Sequence variation in a minibinder against a phage virion morphogenesis protein

The target, a phage virion morphogenesis protein or possibly one domain of it, had the sequence: MSGIAIRIDDADLRRAGHALDALVRDADRAHDLMDEIGAALVTSVQQRFQAGRSPDGDRWTPSRRAARTGGQTLVDRGHLRDSITHAADSRSARVGTNLIYARIHQLGGQIRARAGGALAIPLPDGGVALRKSVTLPARPYLGISADDREEIGDIIRERLRDALRRGEAGA

The starting 82-residue minibinder had the sequence: MKFRIFGDFDQDEEDLTEEQRAELLQAIAAIAVVAGEDEDDEEEGDEEAAEKLFKKLLKKLKKLQKKYFKKGFSEIGLEVEF

The site was broad. The binder's second strand paired with the target strand spanning A93 to T97, its second and third helices lay against hydrophobic target residues including I100, I111 and P122, and an acidic loop between those helices faced target R64 and R131.

All structures and binding changes were computed, not measured, and reflect how a structure predictor rated each interface. Each variant was compared with the parent sequence, the best design up to that point. Swaps name binder residues, and their contact partners belong to the target.

E47I/L53E/K62E altered the third helix, where E47 formed salt bridges with R65 and R68, L53 covered P122, L123 and P124, and K62 touched L99. The variant ranked worse. I47 merely touched R68, E53 kept only P122, and E62 had no stable partner, so lost charge pairing and lost hydrophobic contact may both have contributed.

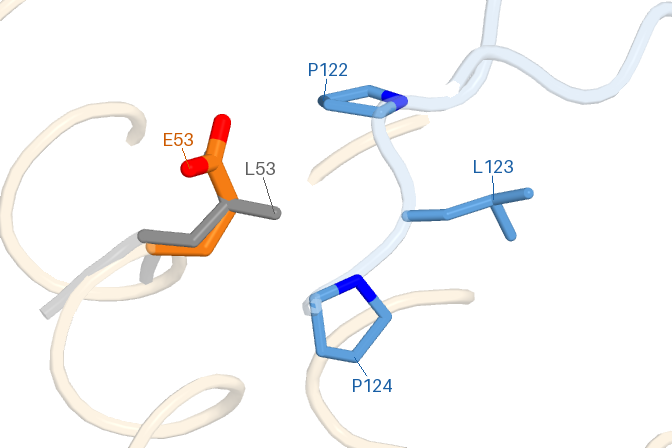
L53E, with the old side chain gray, the new one orange, and target P122, L123 and P124 blue. Only one of the repeated predictions is pictured each time, with dashes for its possible hydrogen bonds; the discussion ignores those that don't recur across predictions.

In F3Y/S74W/E75Q, the original F3 touched I144, S74 grazed T97 and N98 from a loop, and E75, in the second strand, formed a salt bridge with R103. Predicted binding improved, and this became the parent sequence. Y3 kept I144, Q75 lost the bridge but retained its backbone pairing with T97, and W74 spread across H86, A87 and R94 to G96. That added packing plausibly helped, although no swap was tested alone.

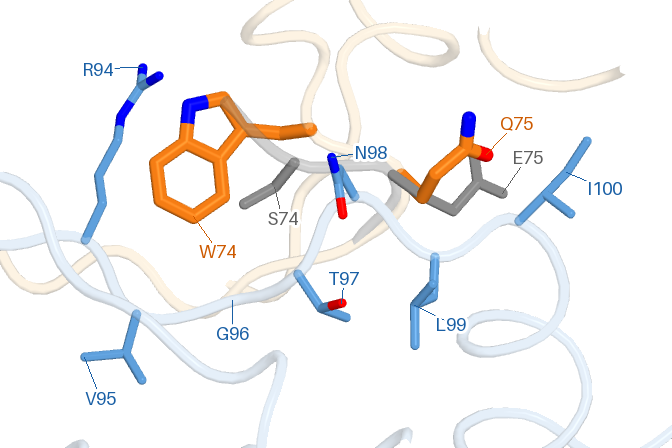
E75Q and S74W beside target R94 to I100.

A50S/E51A/Q65E changed third-helix residues that respectively grazed P124, paired with R77, and hydrogen-bonded to the backbone of N98 and I100. Predicted binding was unchanged. S50 remained peripheral, A51 lost the salt bridge and E65 kept the I100 bond, suggesting that the R77 pairing was dispensable.

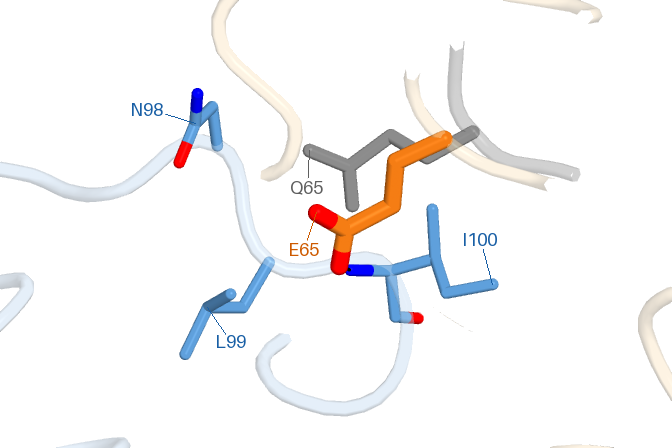
Q65E with target N98, L99 and I100.

F6Y/L58Q/W74T replaced the ring against R94, the leucine against H79 and Y101, and the tryptophan over H86 and its neighbours. It ranked about level with the parent sequence. Y6 kept R94, T74 barely reached T97, and Q58 hydrogen-bonded to H79 and Y101. Either the tryptophan was dispensable or the other swaps compensated.

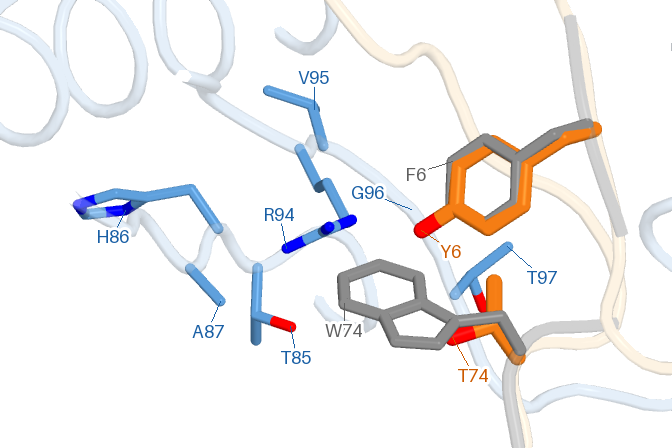
W74T and F6Y near target H86, A87 and R94 to T97.

V33A/L58Q/I76W combined the same leucine swap with changes to V33, which touched I121 and V134, and I76, which sat among A102, R103, Q106 and L142. Predicted binding was weaker. A33 lost V134, while W76 additionally reached L107 and Y141. Reduced helix packing, or crowding by the indole, may have outweighed those gains.

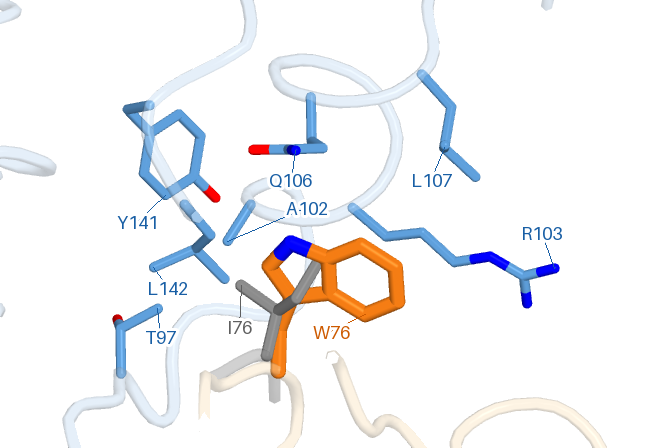
I76W among target A102, R103, Q106, L107, Y141 and L142.

Before the swaps A32V/K62F/E81D, A32 touched L136, K62 grazed L99, and E81 lay against S92. The ranking hardly moved. V32 kept L136, F62 settled against L99 and D81 drew away from S92, changes that were apparently minor or offsetting.

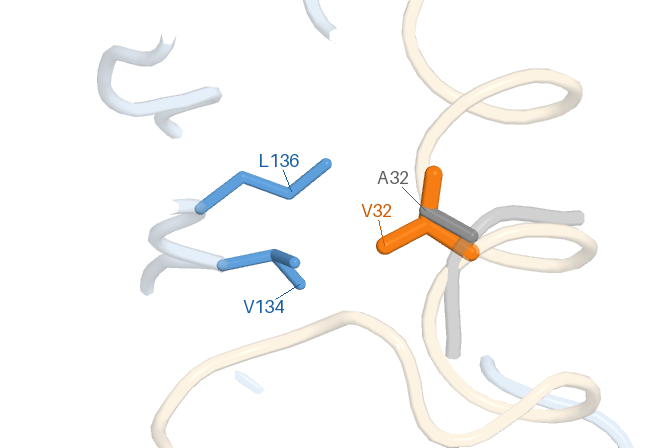
A32V beside target V134 and L136.

D38T/E39R/E81N altered E81 and two acidic loop residues: D38 formed salt bridges with R64 and R131, and E39 paired with the backbone of T135. Predicted binding stayed about the same. T38 traded its bridges for contact with L136. R39 preserved the T135 pairing, which uses main-chain atoms and may therefore have tolerated the charge reversal.

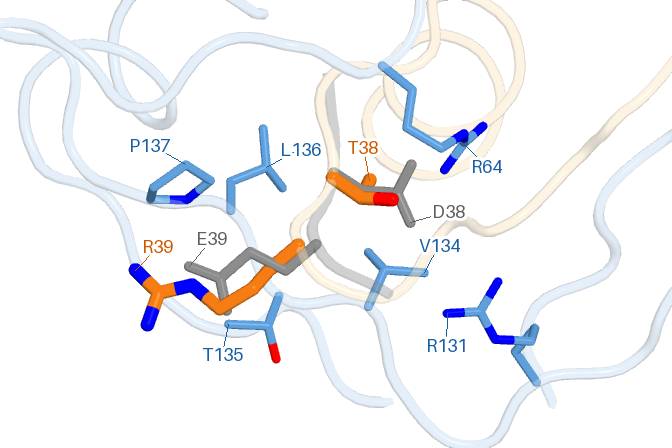
E39R and D38T with target R64, R131 and V134 to P137.

Q26Y/D38L/A49W changed D38 together with Q26, which lay against L119 and A120, and A49, which touched P124. This variant ranked far worse. Y26 kept its partners and W49 added L123, but L38 lost the aspartate's contacts, and binder E37 left target L74 and H105. Since the D38 bridges had been lost before without penalty, wider displacement of the loop seemed the likelier cause.

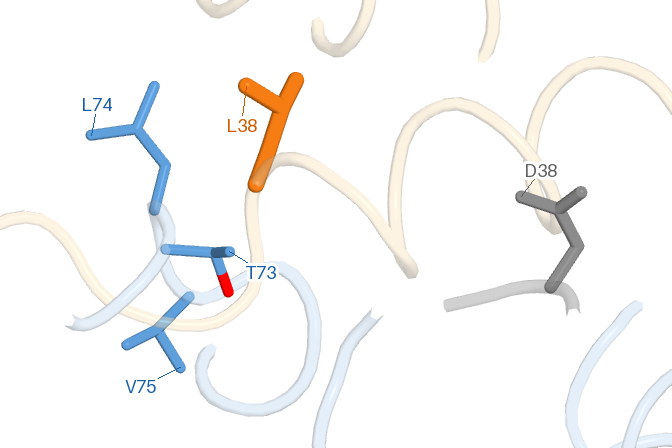
D38L near target T73, L74 and V75, with the old binder superimposed on the new pose.

A22E/L53Y/I76S replaced an alanine beside R114, the leucine over P122 to P124, and the isoleucine reaching Q106 and L142. Predicted binding was sharply reduced. E22 gained a salt bridge with R114 and S76 a hydrogen bond to Y141, but S76 lost Q106 and L142, Y53 kept only P122, and binder E37 lost contacts too. The new polar bonds probably could not replace well-fitted aliphatic packing.

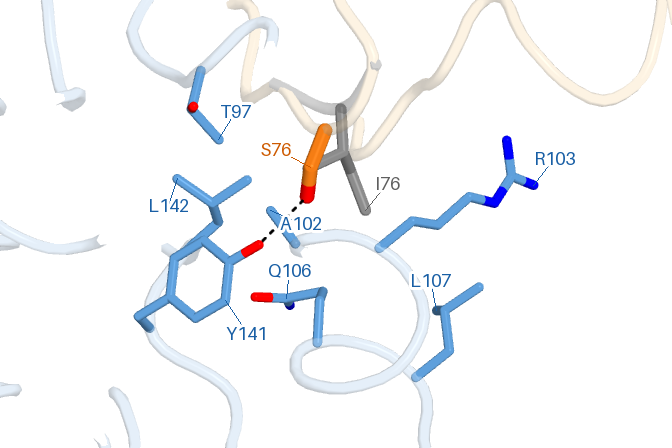
I76S among target A102, R103, Q106, Y141 and L142.

A29Q/E39V/L58E changed a second-helix alanine facing I111 and V134, the loop residue paired with T135, and the leucine against H79 and Y101. The result ranked worse. Q29 touched L119 instead, V39 left T135 for I121, and E58 held only H79. Neighbouring binder residues L25 and Q26 also lost contacts, suggesting that the larger side chain at 29 displaced the helix.

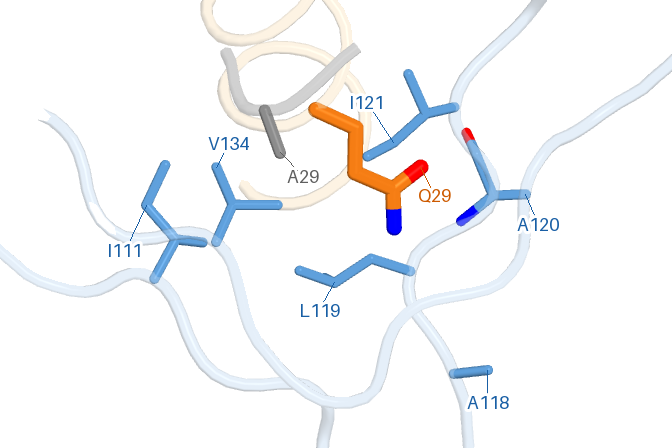
A29Q with target I111, L119, I121 and V134.

In E18Q/A22Y/E79Q, the original E18 grazed R114, A22 touched it, and E79 formed a salt bridge with R94. No clear change in predicted binding followed. Q18 stayed peripheral, Y22 added A113, L119 and a hydrogen bond to the R114 backbone, and Q79 touched R94 without charge pairing. Gains and losses may have cancelled.

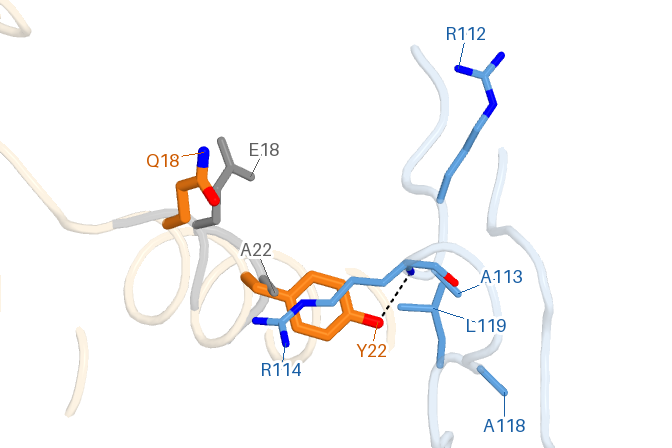
A22Y and E18Q near target A113, R114 and L119.

A30G/E37L/W74F replaced an alanine grazing I121 and P122, a loop glutamate contacting target L74 and H105, and the tryptophan over H86, A87 and R94 to G96. Predicted binding was stronger, and the variant became the parent sequence. G30 still made little contact, L37 lay against L136 and R139 while keeping its backbone bond to R139, and F74 added T85 and T97 but lost V95. Better nonpolar fit at 37 or 74 could explain the gain, though their contributions were not separated.

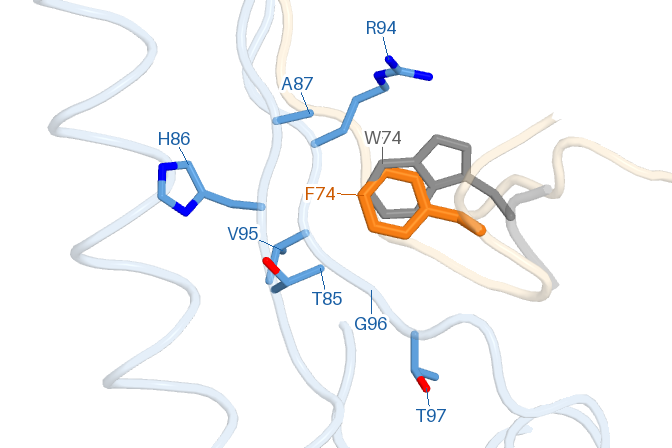
W74F beside target T85 to A87 and R94 to T97.

D15N/F74P/Q75E changed a first-helix residue lacking a stable partner, the newly installed phenylalanine, and the glutamine alongside N98 to I100. Predicted binding was much weaker. N15 remained unengaged and E75 kept the T97 pairing, but P74 only brushed T97 and N98. Ring loss had been tolerated once, so proline's backbone constraints or the restored charge at 75 may have mattered as well.

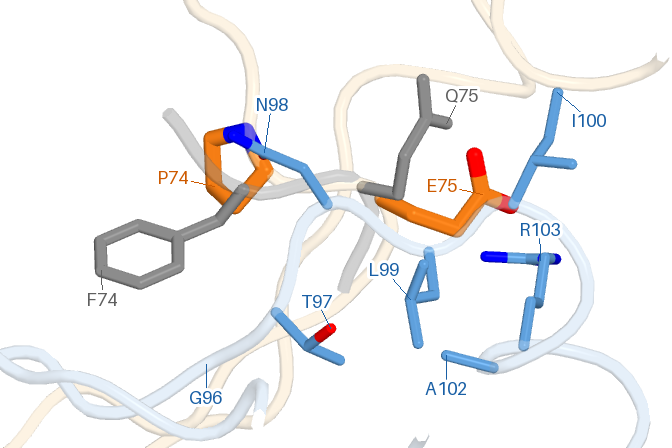
Q75E and F74P with target G96 to I100 and R103.

Before F6I/E39D/K55R, F6 lay against R94, E39 against T135 and P137, and K55 just within reach of H79. The variant ranked worse. I6 and R55 kept similar contacts, whereas the shorter D39 retained its backbone pairing but lost its packing. That loss, or the broken salt bridge between binder E81 and target R91, may have been responsible.

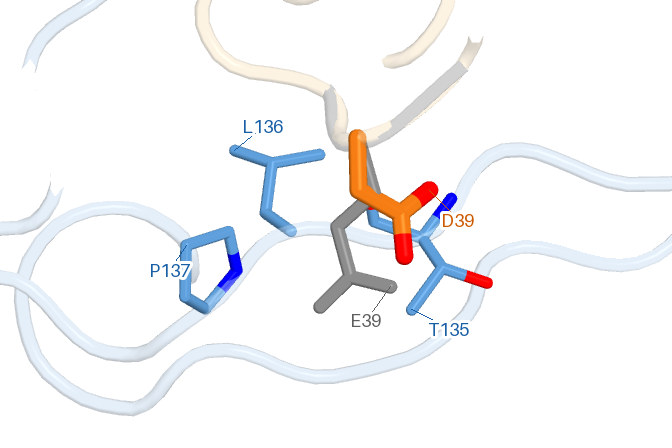
E39D beside target T135, L136 and P137.

D8Q/A29L/A35Q replaced an aspartate paired with R94, the alanine facing I111 and V134, and another grazing S63. Predicted binding was reduced. Q8 lost the salt bridge, Q35 hydrogen-bonded to H105, and L29 exchanged I111 for L119 and I121. Binder A22, I28 and V33 all lost contacts, again consistent with bulk at 29 shifting the helix.

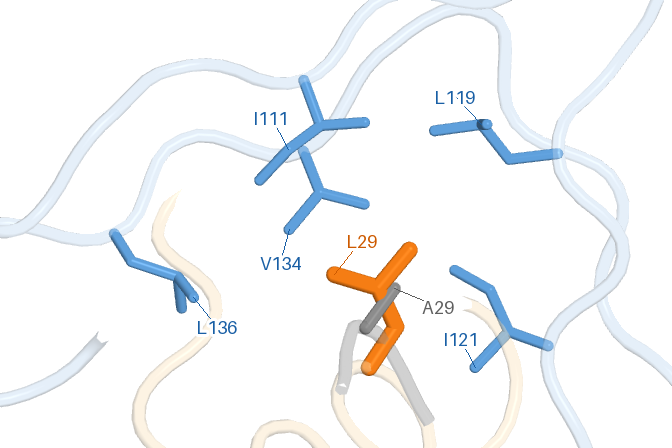
A29L among target I111, L119, I121, V134 and L136.

E47D/F74T/Q75F altered the glutamate paired with R65, the ring over H86 and its neighbours, and the glutamine beside N98 to I100. It ranked below the parent sequence. D47 bridged R65 and R68, and F75 preserved the glutamine's contacts, but T74 scarcely reached G96 and T97. Lost aromatic packing was a plausible cause, perhaps uncompensated here, unlike in the earlier threonine variant.

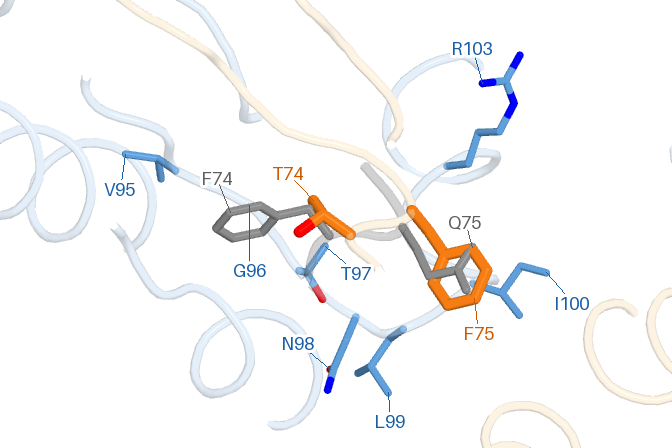
Q75F and F74T near target V95 to I100 and R103.

E47T/Q75L/E79L changed E47 and Q75 again, along with E79, which touched S92 and R94. Weaker binding was predicted. T47 hydrogen-bonded to R65 in place of the salt bridge, L75 maintained the strand pairing, and L79 kept only R94. Removing acidic groups near target arginines may have been costly, although neutralizing E79 had been tolerated before.

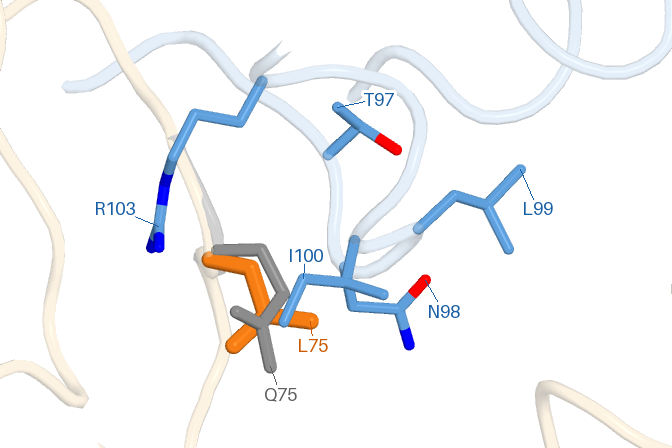
Q75L with target T97 to I100 and R103.

The best design carried F3Y/A30G/E37L/S74F/E75Q relative to the start, ranked far better than it, and had a confidently predicted interface. Its sequence was: MKYRIFGDFDQDEEDLTEEQRAELLQAIAGIAVVAGLDEDDEEEGDEEAAEKLFKKLLKKLKKLQKKYFKKGFFQIGLEVEF

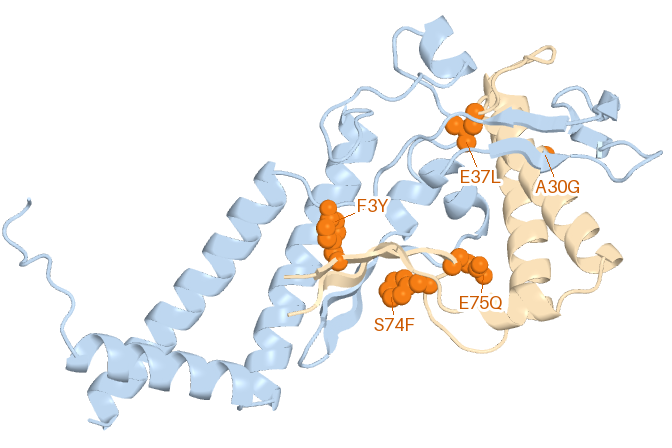
The final complex, with the target pale blue, the binder pale orange, and side chains that differ from the start as orange spheres.

Because swaps always came in groups, preferences at single positions remained inferences. The predictions favored a binder strand paired with the target through positions 75, 76, 78 and 80, with isoleucine at 76 and, in most comparisons, an aromatic ring at 74. On the helices they favored alanine at 29, valine at 33 and leucine at 53, fitted against target I111, I121 to P124 and V134. Around the loop they favored leucine at 37, a long side chain at 39 lying along target T135 and P137, and an acid at 47 facing target R65. They argued against bulk at 29, proline at 74, glutamate or tyrosine at 53, serine or tryptophan at 76, and combinations that dislodged the loop, even when these brought new contacts.